User: The target is a DUF5666 domain-containing protein from Verrucomicrobiales.

Target sequence: MKTTIQILSLCSSLLIISCGEKKSTDSASDNTSQTGTDIESIIVTKEPEAPQSITEVRKHVEVGKKITLSGKVMGSDSPFVPGRALVMLGDPAVITSCDLRPGDSCSTPWDVCCDEPEDVKAAIATIQILDADGKPLKQGIKGVGGIKELSNLVVKGIIAEGSNDDNLLVNATAIYVKP

Starting binder: QRAYYFRKNPELAEELFDELFEEYVRRRGITDEKRYERERILFRQLFFALLSEENLPVIERMVQ

Backbone model:
Amino acid sequence: MKTTIQILSLCSSLLIISCGEKKSTDSASDNTSQTGTDIESIIVTKEPEAPQSITEVRKHVEVGKKITLSGKVMGSDSPFVPGRALVMLGDPAVITSCDLRPGDSCSTPWDVCCDEPEDVKAAIATIQILDADGKPLKQGIKGVGGIKELSNLVVKGIIAEGSNDDNLLVNATAIYVKP
Amino acid sequence: QRAYYFRKNPELAEELFDELFEEYVRRRGITDEKRYERERILFRQLFFALLSEENLPVIERMVQ
């Protein structure tokens, strides 16, 4: 697509010239863009009741539905999005993180290198935390409340607009980090 | 402006996804068919969650 290609290419080139920005002001400090809710405020110390697996939730994806789900931070070598409050969870009963596979077929422990693509699709959920304007917080989730790759989480939230049979996106309202 | 335009035009959003994902694949040398399919699924979930004007630089960084 002509317009798409040119726009992204030009933006990429122009943004590369901004490397001086990193020297004077560390814009990678995502905390400076944050207004309102922060990620620490939704970390809870009591496990929410009756969590469903990701696969169970995906059987009936309904925008606006309140759900509680459990999942493991896994699925990709990069399950976090730096500078944004998004994280990928996988259903560990369906897909297997590389740290648990015999042998060394994977480059990173939290990747899912050996599962069938259909199983991966059925087993992934994306969790986001929204600001007051309904946009993902400009704060990264990794490291907050001890959240890291391979963490087991229980998330209360609402199935977000844009979700369908192929894409489960959850607006988190509480996150419990399993010990 | 451009991310807003793509959200209102689903066909253009799909075309943008295809272009960015092919660049992602090219930069990483992905040649295995099953890996390609898994990576496409995962990239797609994040792409559509992030598709907005203010997140275009984040999406571009994901491609790098």

Model: All structures here are computed, and every judgment about binding comes from those models rather than from measurement.

User: What is the verdict on the first trial, E54T in the binder?

Model: Highly detrimental, by prediction. E54, in the loop after helix 3, forms a salt bridge with target K138. Threonine keeps the backbone hydrogen bond to target R84 but loses the bridge, and the binder shifts, giving up contacts with target G75 and V81. The negative charge probably helps anchor this loop. The starting design remains the parent, the best so far.

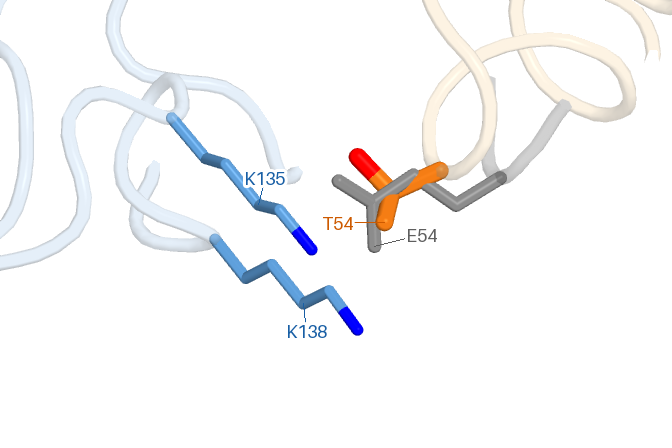
E54T near target K135 and K138, with the old side chain gray, the new one orange and target residues blue. Only one of the repeated predictions is pictured each time, with dashes for its possible hydrogen bonds; the text follows the consensus of the predictions, so the two can differ.

User: Say whether R38L hurts or helps binding.

Model: Neither, in the model. From helix 3, R38 hydrogen-bonds to the target backbone at V112, C113 and D115. Leucine only rests against V112 and V120, but binder R35 gains a salt bridge with target D111, which may compensate. The parent keeps R38.

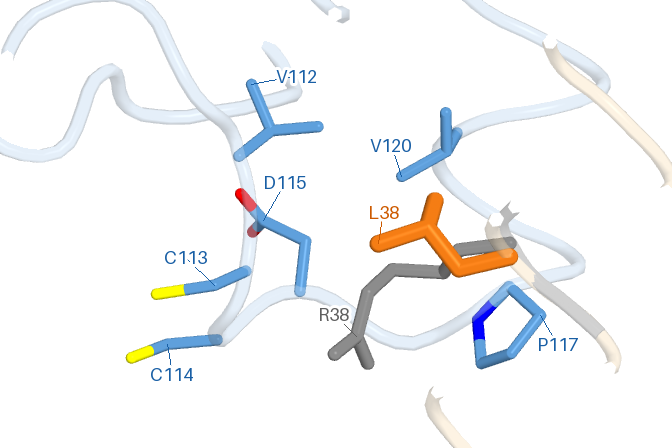
R38L beside target V112, C113, D115, P117 and V120.

User: After R2Q, does the binder attach better than before?

Model: No, it is expected to attach about as before. Neither side chain at this N-terminal loop position holds a steady contact with the target, so the substitution is dropped.

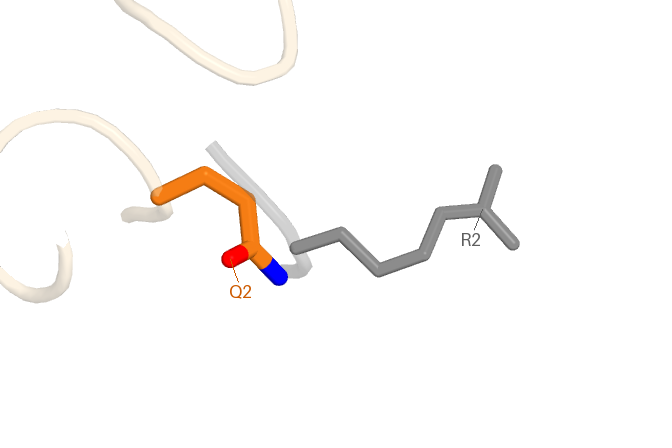
R2Q, with the old binder overlaid on the new pose and no target residue close enough to draw.

User: Assume L42R is introduced. Is binding predicted to drop?

Model: No, it is predicted to rise. L42, in helix 3, touches target G75, S76, M88, V120 and I124. Arginine keeps the first three, adds a salt bridge with D111 and hydrogen-bonds to the backbone of G75 and V112, the latter in place of binder R38. Binder Q45 also gains a hydrogen bond to target T126. The site seems to suit a long greasy stem with a positive tip. L42R enters the parent.

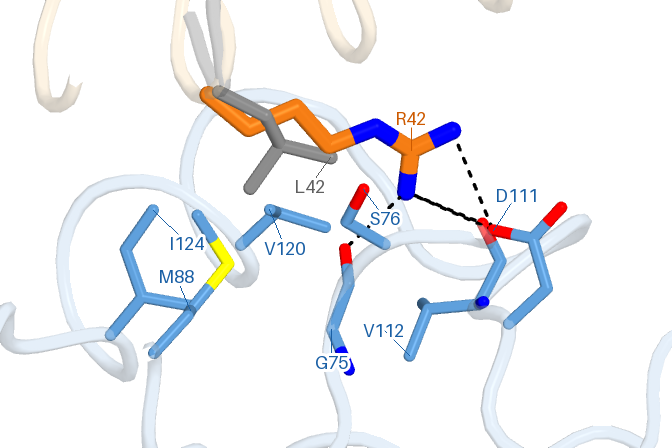
L42R among target G75, S76, M88, D111 and V112.

User: Would N55Q leave the binder binding any differently from the parent?

Model: No, the prediction is essentially unchanged. Both amides hydrogen-bond to target R84 from this loop position. Binder E54 loses its backbone bond to R84, at little apparent cost. N55 stays.

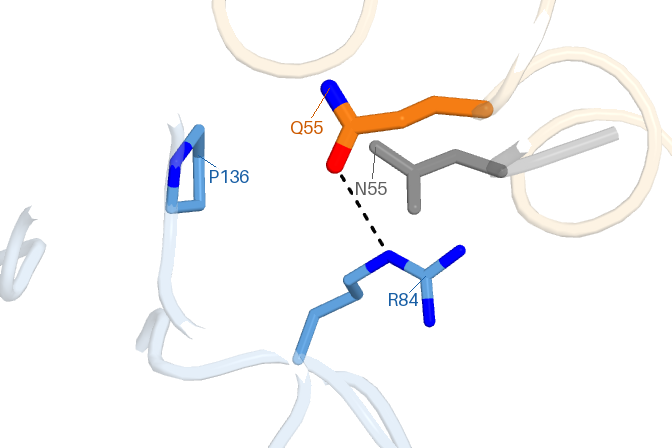
N55Q near target R84 and P136.

User: How is binding affected by R2F?

Model: It isn't, really, according to the model. The pose moves, but phenylalanine finds no lasting contact with the target, just like arginine and glutamine. The parent is unchanged.

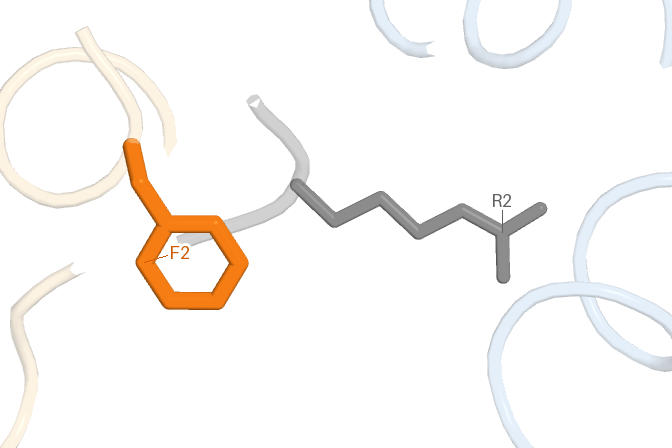
R2F, with the old binder overlaid on the new pose and no target residue near enough to show.

User: Verdict on Q45Y?

Model: Predicted to be detrimental. Q45, in helix 3, lies against target I124 and N167 and hydrogen-bonds to T126 and the D166 backbone. Tyrosine loses the T126 bond but keeps the rest, touches L168, and bonds to target R58 and the backbone of K121 and I124. These added contacts leave the decline unexplained, unless the T126 bond or glutamine's slimmer shape matters more. Q45 stays.

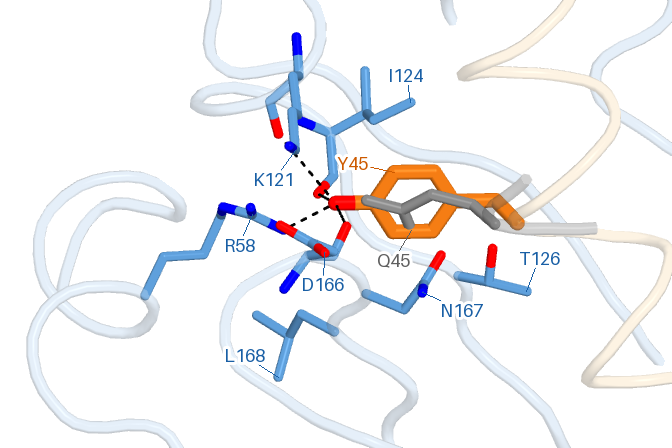
Q45Y among target R58, K121, I124, T126, D166 and N167.

User: Does A49E help or hurt?

Model: It hurts predicted binding. Both side chains touch target L169 from helix 3, but glutamate brings a charge to that nonpolar neighbor without gaining a salt bridge. Binder Q45 trades its hydrogen bond to target T126 for one to N167, and binder L50 loses target V81. A small nonpolar residue probably fits better, and A49 is kept.

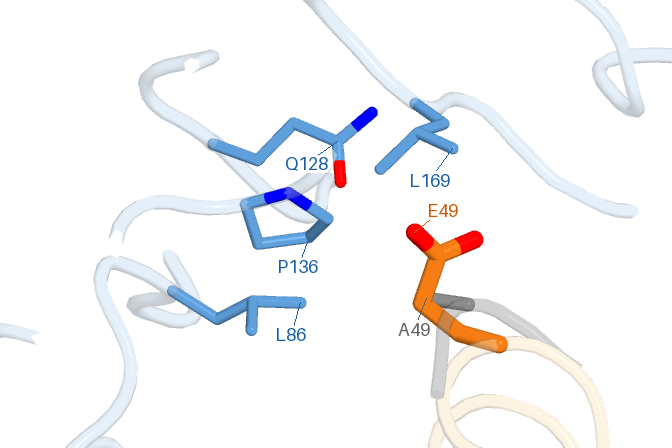
A49E near target L86, Q128, P136 and L169.

User: Does the binder attach better after L16R/E54K?

Model: No, it is predicted to attach far less well. Position 16, in helix 2, has no steady target contact before or after. Lysine at 54 loses glutamate's hold on target R84 and K138. The binder shifts, and although it picks up hydrogen bonds elsewhere, its K34 leaves target E116 and P117. Reversing the charge near target lysines is a plausible cause, consistent with E54T, but L16R may contribute. Neither is kept.

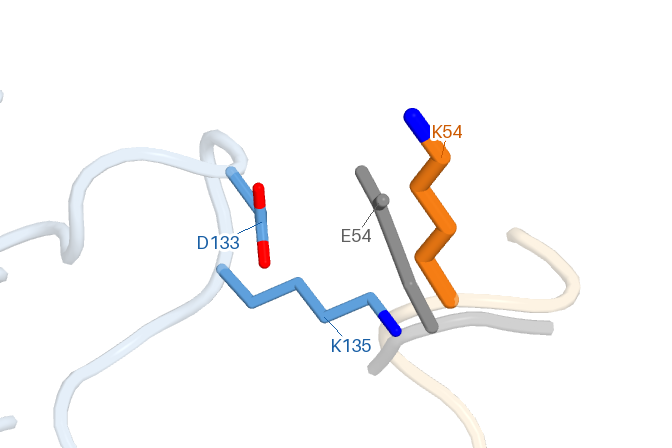
E54K near target D133 and K135, with the old binder overlaid on the new pose.

User: Suppose the next trial is L46F. Is binding predicted to fall?

Model: No, it is predicted to improve. In the parent, L46 in helix 3 reaches only target V81. Phenylalanine also meets P79, L86, V87, M88 and T126, apparently filling a largely hydrophobic pocket that leucine leaves partly empty. L46F joins L42R in the parent.

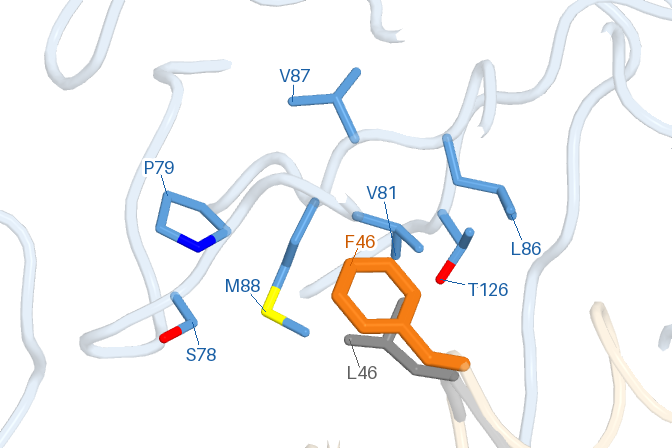
L46F among target P79, V81, L86, V87, M88 and T126.

User: Would L56P make any difference to binding?

Model: Yes, the modelled binding is weaker. L56, in helix 4, touches target L8, and proline does not. Binder E54 also loses its salt bridge with target K138, and binder N55 its hydrogen bond to target R84. Proline restricts the backbone and may disturb the adjoining loop. L56 stays.

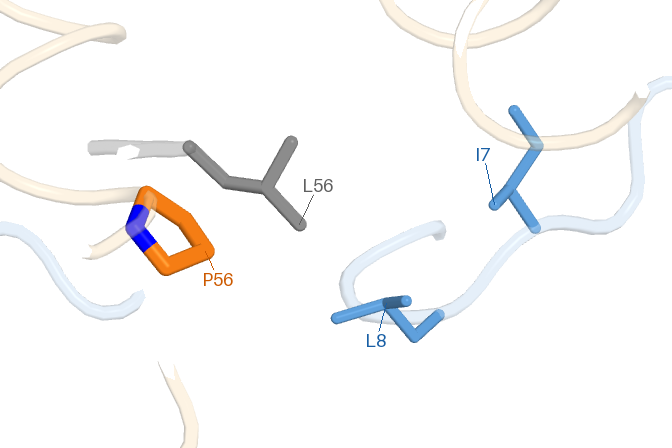
L56P near target I7 and L8.

User: What does F46Y do to binding?

Model: It lowers it, by prediction. Tyrosine hydrogen-bonds to the backbone of target P79 and M88, but loses the ring's contacts with P79, L86 and V87 as the pose shifts. Making room for the hydroxyl seems to cost more than those bonds return. The parent keeps F46.

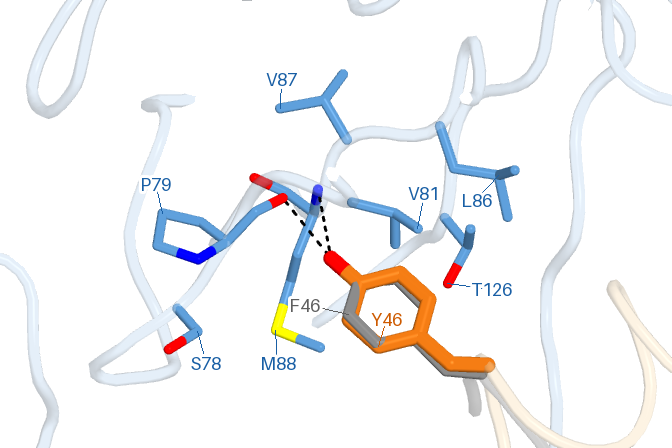
F46Y among target P79, V81, L86, V87 and M88.

User: And the verdict on E53T/E54D?

Model: Beneficial, in the prediction. E53, at the end of helix 3, has no steady target contact, whereas threonine nestles against target K135 and P136. In this parent, E54 forms salt bridges with both K135 and K138. The shorter aspartate keeps only the K135 bridge and loses the backbone bond to target R84. The new threonine contacts may outweigh those losses while the acid persists, but neither substitution can be credited alone. Both enter the parent.

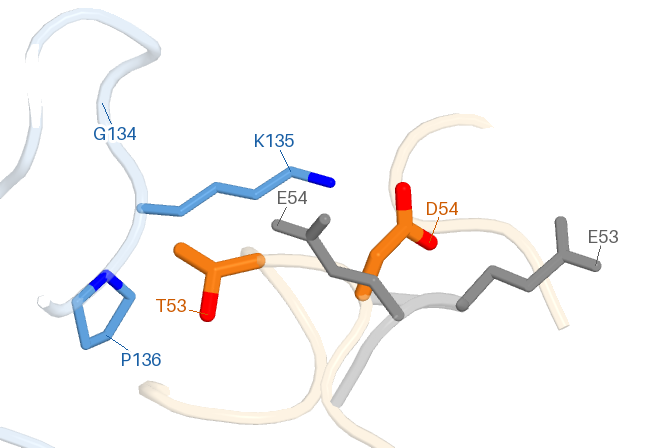
E53T/E54D beside target G134, K135 and P136, with the old binder overlaid on the new pose.

User: Say whether R42L helps or hurts.

Model: It is predicted to hurt. Leucine regains contact with target V120 and I124 but gives up the D111 salt bridge and the backbone bonds to G75 and V112. Mirroring L42R, this suggests that arginine's polar contacts are worth more here than extra hydrophobic contact. R42 stays.

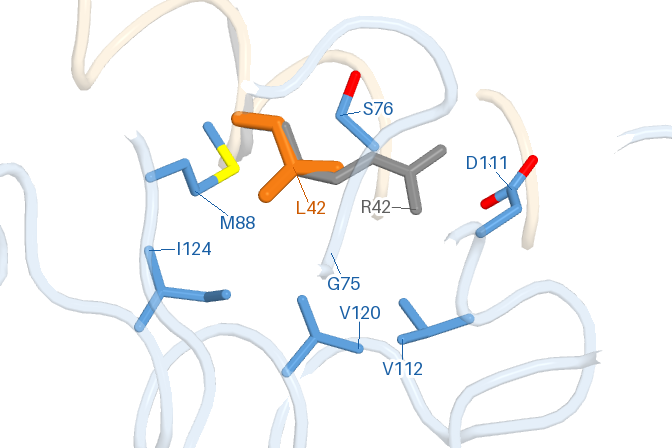
R42L among target G75, M88, D111, V112, V120 and I124.

User: With F46Q, does the binder attach better than the parent?

Model: No, its predicted attachment is much poorer. Of the pocket residues around the ring, glutamine reaches only target V81, and binder Q45 loses its bond to the target's D166 backbone. Leucine has similarly limited reach, so the larger decline here may reflect putting a polar amide in nonpolar surroundings. F46 is kept.

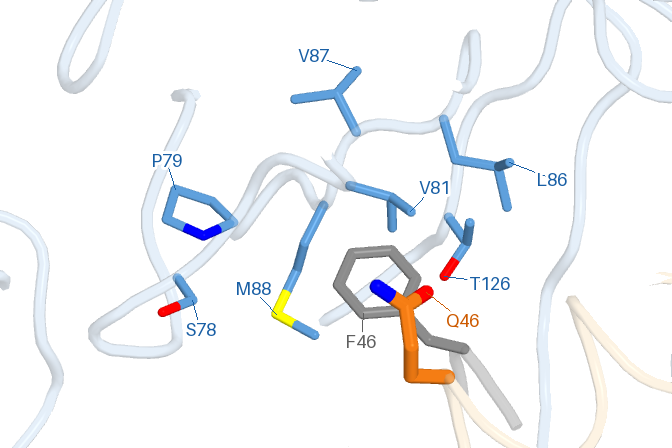
F46Q among target P79, V81, L86, V87, M88 and T126.

User: Which design is best overall, and what does this target want?

Model: The best carries L42R/L46F/E53T/E54D. It is predicted to bind far better than the start, with a confidently modelled interface.

Final binder: QRAYYFRKNPELAEELFDELFEEYVRRRGITDEKRYERERIRFRQFFFALLSTDNLPVIERMVQ

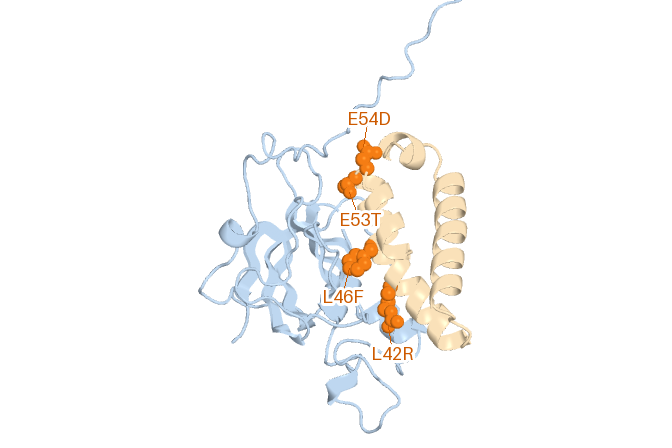
The final complex, with the target pale blue, the binder pale orange and side chains that differ from the start as orange spheres.

Binder helix 3 and the following loop carry most of the interface. The predictions favor arginine at 42, reaching target D111 and nearby backbone, and phenylalanine at 46, filling the pocket around target V81, L86 and M88. They prefer glutamine to tyrosine at 45 and alanine to glutamate at 49. At 54 they favor an acid facing the target's lysines, best as aspartate paired with threonine at 53.

Binder position 2 is indifferent to the substitutions tried, while 38 tolerates leucine and 55 glutamine. The predictions argue against leucine at 42, a polar or smaller side chain at 46, removing the acid at 54, and proline at 56.